The target was the putative ribosomal protein YlxQ from Erysipelotrichales, possibly a single domain of it.

Target sequence: MSNFLNTLGLASRARKIVTGETLINKIRSNEVHFVIIATDASDNTKKKLTDKCTSYNVDYIITSNIDELSKAVGKNNRVALGIQDAGFAKNLKEKIGG

Starting nanobody, numbered sequentially rather than by an antibody scheme: QVQLVETGGGLVQPGGSLRLSCTASGFTVKDDPMTWYRQAPGKQRELVAVIFSSSGFTNYTDSVRGRFTISRDNTKNMVYLQMNSLKPEDTAVYYCNVHPGTSWGQGTQVTVSS

Modelled complex:
């Protein structure tokens, strides 16, 4: 998990993370390559994001928690993160198991 | 309601192979990432393998990479874990799931004994 979270931090510093109210719009405009949803996000938030990801052929995973994801990107109360770069998206997927 | 039923476990010798199956109901496996987890006695449940819904990209925890293969059959709404070159440290109850926040199935026991 720490390599995964460190890579999120790198992506955030490179300005390749979208979060908050614009995330769904960026998914719809094909600017997001991977979505990470916190395990403790509400059921409504999970459903909305997973439905949108599926509709626009964007990979996602529900993992970690709000506190860890928020800290990794230097923000507060971030229930989900969108990765705007294909390279970072691939790196993050490769670090899920380890 | 989502239900997941794991089958295919058993007792095997080191170096052996098993194929686990996950039958899903209440959702479509092609629309969600599917993950195999395992839990050995006295340990926390750990991720073993994941297959992503849109890309079909797969990943594995380091201890099983090259030995285990995750796959899915969208027509049967099933997910599989092919386990080759099994080792005693692979002994665990294996579970499939979409994410940790859903209900867990009973799992299927894999025992690798010398």

All the structures and effects on binding described here were predicted by a model, and none was measured at the bench.

We begin with S54D, in the binder's CDR2 loop. The serine lay against target residues N57 and D59, with a backbone hydrogen bond to the latter. This variant scored below the parent sequence, and the model could not place it reliably. A likely reason was that the swap brought a negative charge next to the target's own aspartate.

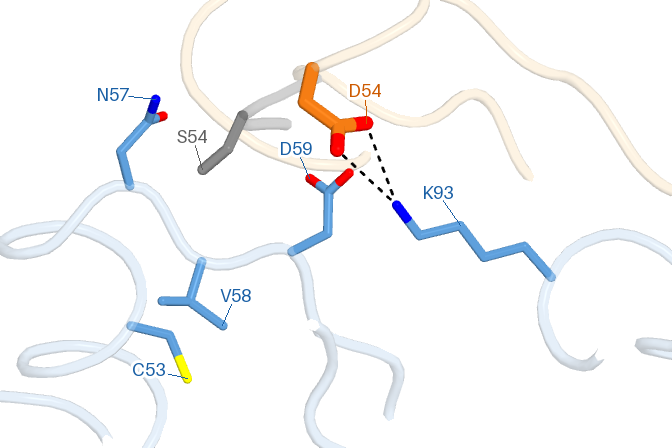
S54D near target N57, V58 and D59, with the old side chain in gray, the new one in orange and target residues in blue. The close-ups each come from a single predicted structure, whose polar contacts are dashed; the description keeps to bonds found in a majority of the models.

The next variant combined D32Y and S55Y. In CDR1, D32 had hydrogen-bonded to target Y60, while in CDR2, S55 had bonded to target D59, partly through the backbone. The pair was disfavored by the calculation and gave no dependable pose. Two small polar residues had become bulky rings, and either could have been responsible.

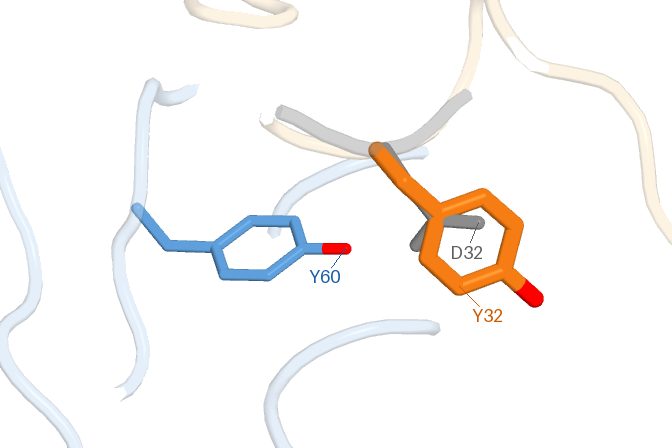
D32Y beside target Y60, with the variant overlaid on the parent's pose.

H99L changed a CDR3 histidine that rested on target I62. The swap was predicted to be harmful, and the binder's placement became uncertain. Leucine might seem a natural partner for isoleucine, so the result suggested that histidine's flat shape or polarity mattered here.

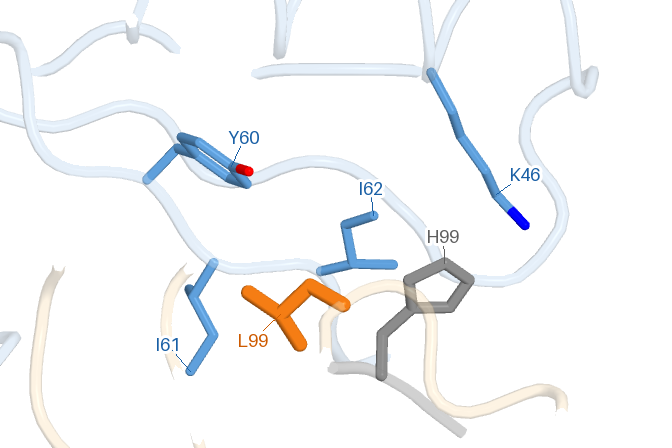
H99L among target K46, Y60, I61 and I62.

Then came F52Y with S55N. The binder's F52, in CDR2, reached across target F34, D59, Y60, I61 and K93, next to where S55 bonded to D59. This variant ranked far worse than the parent sequence, with no trustworthy pose. The added hydroxyl or the larger amide could have disturbed the fit, but the pairing did not reveal which.

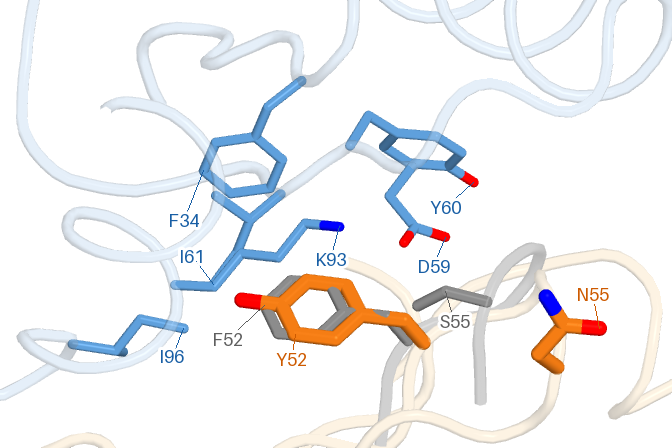
F52Y and S55N with target F34, D59, Y60, I61, K93 and I96.

F52H altered that same phenylalanine on its own. By the model, the variant was much less likely to bind, and it found no well-defined position. A smaller, more polar ring probably made a poor cover for the greasy surface around target F34 and I61.

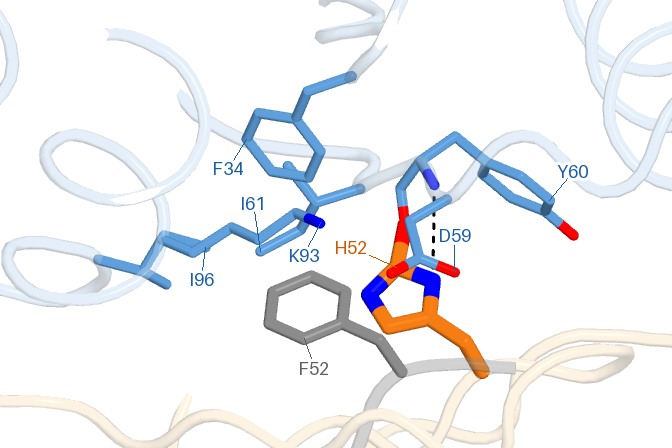
F52H facing target F34, I61 and their neighbors.

Back in CDR1, P33I replaced a proline that sat against target Y60. The calculation strongly disfavored it and left the pose unresolved. Proline's ring can lie neatly on an aromatic face, and a branched aliphatic chain may have been the wrong shape.

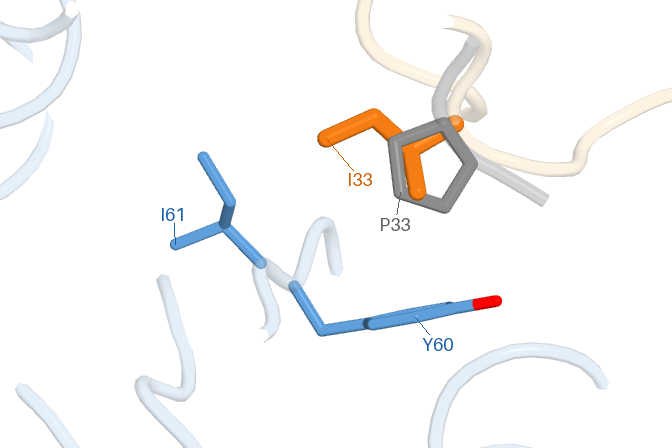
P33I next to target Y60 and I61.

D31E lengthened a CDR1 residue that touched target T54 and made a backbone hydrogen bond with it. The swap was predicted to be harmless, though no improvement, so the parent sequence stayed. Glutamate kept both interactions, and binder F52 and N59 picked up contacts with target I96. Preserving the charge and the backbone bond was apparently enough.

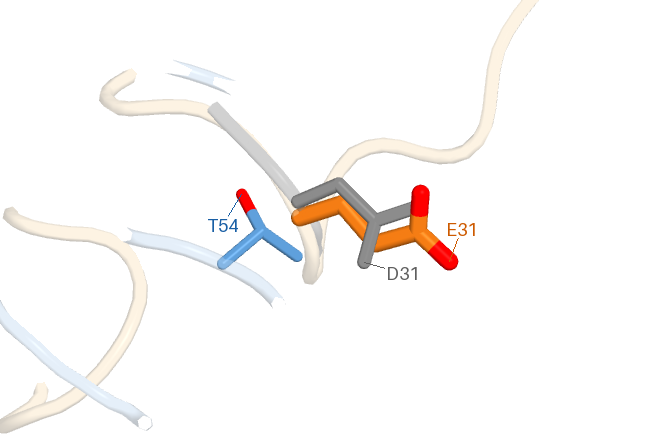
D31E beside target T54.

D32L was paired with P100Q. The binder's D32 bonded to target Y60, whereas P100, in CDR3, only grazed target T39 and I62. The variant scored level with the parent sequence and was not kept. Leucine hardly reached Y60, and glutamine settled against target T63. Binder H99 traded target I62 for I61, and F52 gained I96. The hydrogen bond from position 32 thus seemed dispensable, unless the new contacts made up for it.

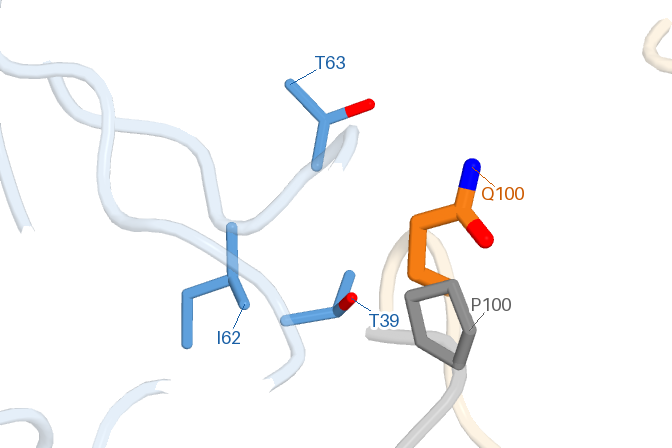
P100Q with target T39, I62 and T63.

P33M returned to the proline on target Y60. It scored far below the parent sequence, and no credible pose emerged. Flexible methionine had fared like branched isoleucine, suggesting that hydrophobicity alone was not enough at this position.

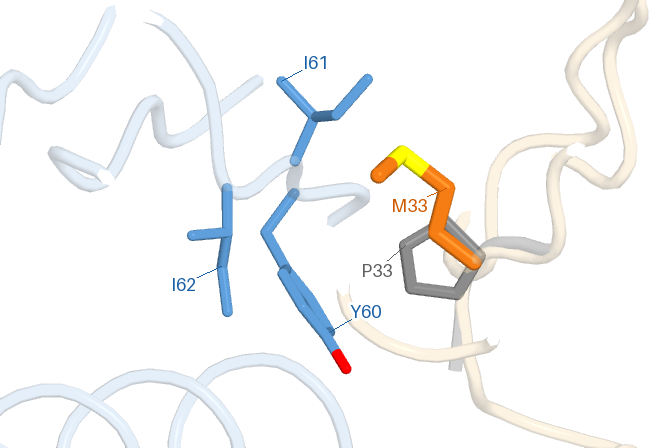
P33M near target Y60, I61 and I62, with the variant superimposed on the parent's pose.

S54L revisited the serine beside target N57 and D59. This variant ranked worse. Leucine retained the backbone bond to D59, but its packing moved to target N57 and V58, while binder F52 gained target I96. The side chain may have been too large to sit close against D59.

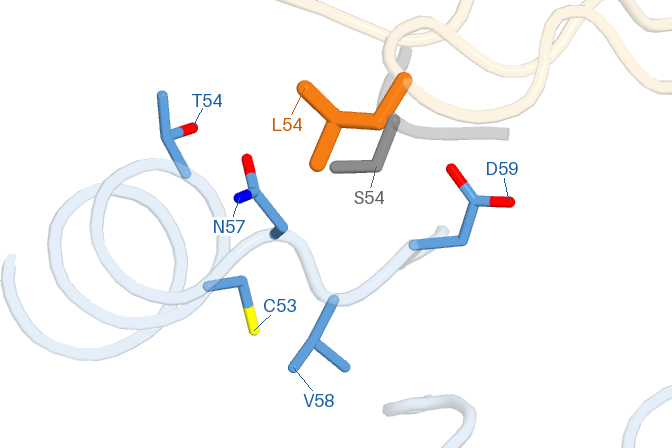
S54L with target C53, T54, N57, V58 and D59.

S54P put a proline in place of the same serine. The calculation favored it, and it became the new parent sequence. Proline still lay against target N57 and D59, although the backbone hydrogen bond was gone. The contacts did not explain the gain, but a compact, uncharged residue may have suited the space, and proline may also have steadied the loop.

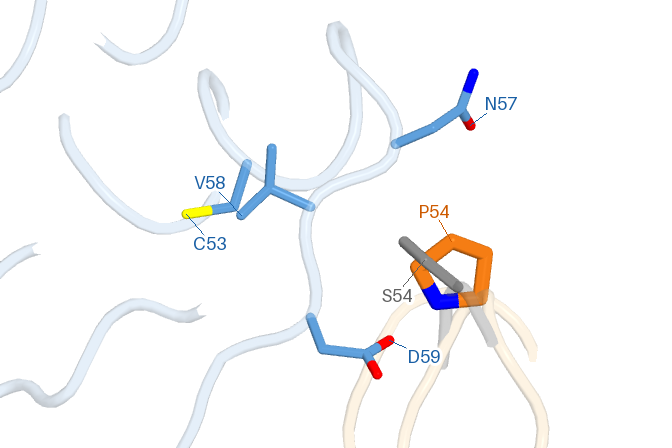
S54P with target C53, N57, V58 and D59.

The following variant exchanged two prolines, with P33Y and P54A. The first had rested on target Y60, and the second on target N57 and D59. Together the swaps were predicted to be helpful, and both were carried forward. Tyrosine spread across target Y60 and I61 and hydrogen-bonded to the backbone of I62. Alanine restored the backbone bond to D59 and added target V58, while binder P100 now packed on target I62. A ring with a polar tip plausibly offered what isoleucine and methionine could not, though the credit could not be divided between the swaps.

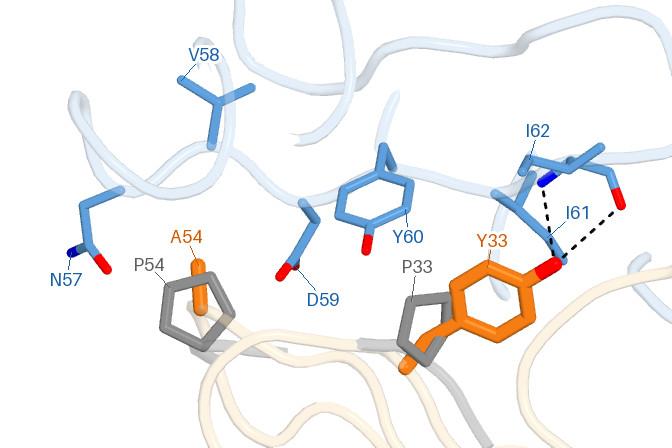
P54A and P33Y along target N57 through I62.

Y33Q came with P100L. The binder's tyrosine covered target Y60 and I61 and bonded to I62, and its proline touched target T39 and I62. The variant ranked far worse than the parent sequence. Glutamine contacted Y60 and bonded to its backbone, and leucine kept only I62. The whole binder shifted, gaining some packing on target I61 and I96, but its D31 lost target T54 and its D32 lost the bond to Y60. This fitted a need for a ring at position 33, although P100L may have contributed.

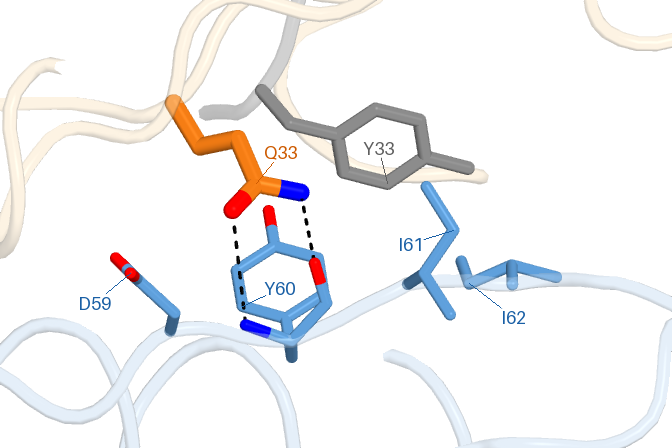
Y33Q beside target D59, Y60, I61 and I62.

Next were D32H and S53N. The binder's D32 bonded to target Y60, while S53, in CDR2, barely brushed target D59 and Y60. By the model, this variant was much more likely to bind, and it took over as the parent sequence. Histidine preserved the bond to Y60. Asparagine packed against Y60 and hydrogen-bonded to the backbone of target V58 and Y60, and binder H99 now both touched and bonded to Y60. An amide can donate and accept hydrogen bonds, which probably suited the exposed backbone of this target strand, although neither swap was tested alone.

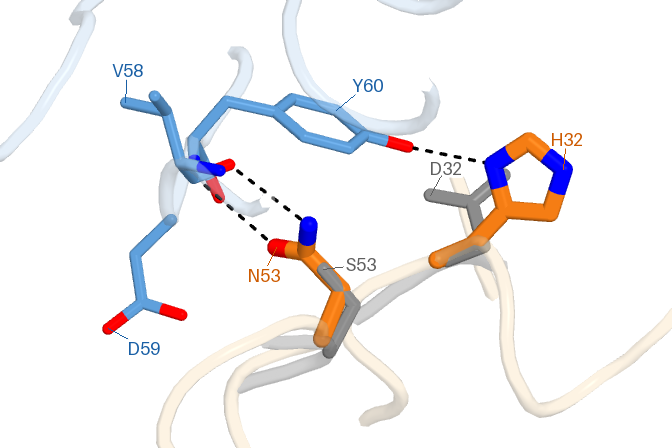
S53N and D32H around target V58, D59 and Y60.

N53H then replaced the asparagine that bonded to the backbone of target V58 and Y60. It ranked about even with the parent sequence, which was retained. Histidine kept the bond to V58, lost the one to Y60, and lay against target D59 and Y60. The extra packing may have offset the missing bond.

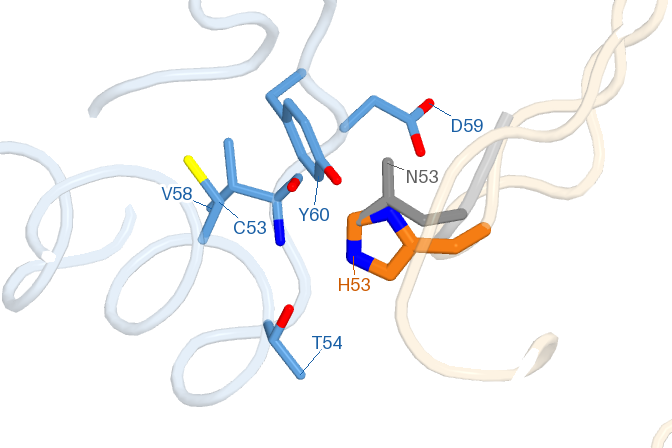
N53H with target C53, T54, V58, D59 and Y60.

F52Y was now combined with F57L. The binder's F52 contacted target F34, D59, I61 and K93, and its F57, also in CDR2, leaned on the target helix at K90, K93 and E94. The pair was predicted to be harmless but no better, and was left behind. Tyrosine kept the old packing and added a bond to the backbone of K93, while leucine made only glancing contact with the helix. A gain and a loss may have canceled. Since tyrosine could fit here, suspicion for the earlier drop shifted toward S55N, though the parent had changed in between.

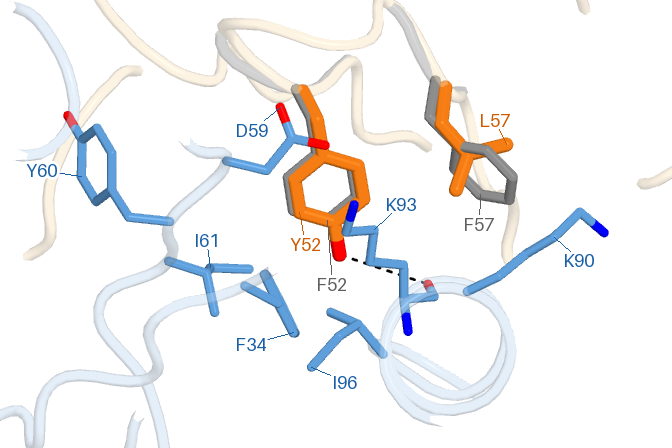
F52Y and F57L with target F34, I61, K90, K93 and nearby residues.

N53W was joined by P100N. The binder's N53 bonded to the backbone of target V58 and Y60, and P100 rested on target T39 and I62. This variant scored far below the parent sequence. Tryptophan lost both bonds and lay against target T54 and N57 instead. The new asparagine bonded to the backbone of I62 in place of proline's packing. Tryptophan was probably too bulky for the site that asparagine and histidine had occupied, but P100N may have shared the blame.

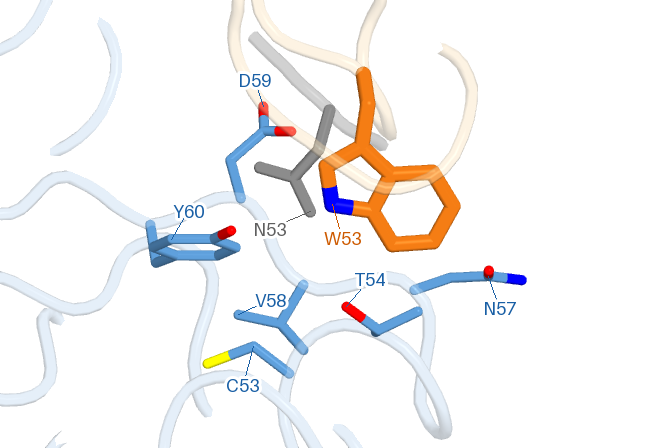
N53W near target T54, N57, V58 and Y60.

F52L and S55E changed the phenylalanine on target F34, D59, I61 and K93, and the serine bonded to target D59. The calculation disfavored the pair. Leucine touched D59, K93 and I96 but no longer F34 or I61, and glutamate kept only the backbone bond to D59. Binder V50 gained target I96, while binder F57 lost target K90 and binder N59 lost its bond to K93. Reduced hydrophobic cover and charge repulsion from D59 were both plausible causes.

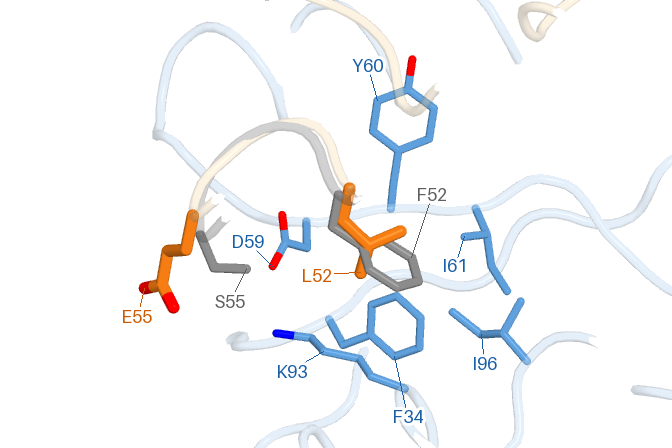
F52L and S55E with target F34, D59, Y60, I61, K93 and I96.

The best design overall therefore carried D32H, P33Y, S53N and S54A. It ranked far better than the starting nanobody, and the model was confident in its interface.

Final sequence: QVQLVETGGGLVQPGGSLRLSCTASGFTVKDHYMTWYRQAPGKQRELVAVIFNASGFTNYTDSVRGRFTISRDNTKNMVYLQMNSLKPEDTAVYYCNVHPGTSWGQGTQVTVSS

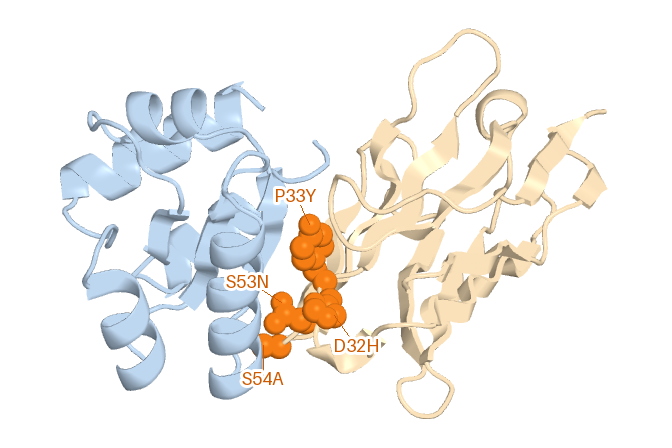
The final complex, with the target in pale blue, the binder in pale orange and side chains that differ from the start as orange spheres.

So what did this target want? The predictions favored a binder that followed the target's N57 to I62 stretch, combining rings with hydrogen bonds to the backbone. Around target Y60, the preferred binder residues were tyrosine at 33, asparagine or histidine at 53, and histidines at 32 and 99. Binder position 52 did best with phenylalanine or, in one pairing, tyrosine over target F34 and I61. Beside target D59, the model preferred a compact, uncharged residue at 54, such as alanine or proline, and the original serine at 55. At the edges, binder D31 held target T54, binder P100 met target T39 and I62, and binder L47, F57, N59 and T61 lined the target from K90 to G97.

On their own, the swaps predicted to be harmful were isoleucine or methionine at binder position 33, histidine at 52, aspartate or leucine at 54, and leucine at 99. With less certainty, because they came in pairs, the predictions also argued against tryptophan at 53 and against anything larger or acidic at 55.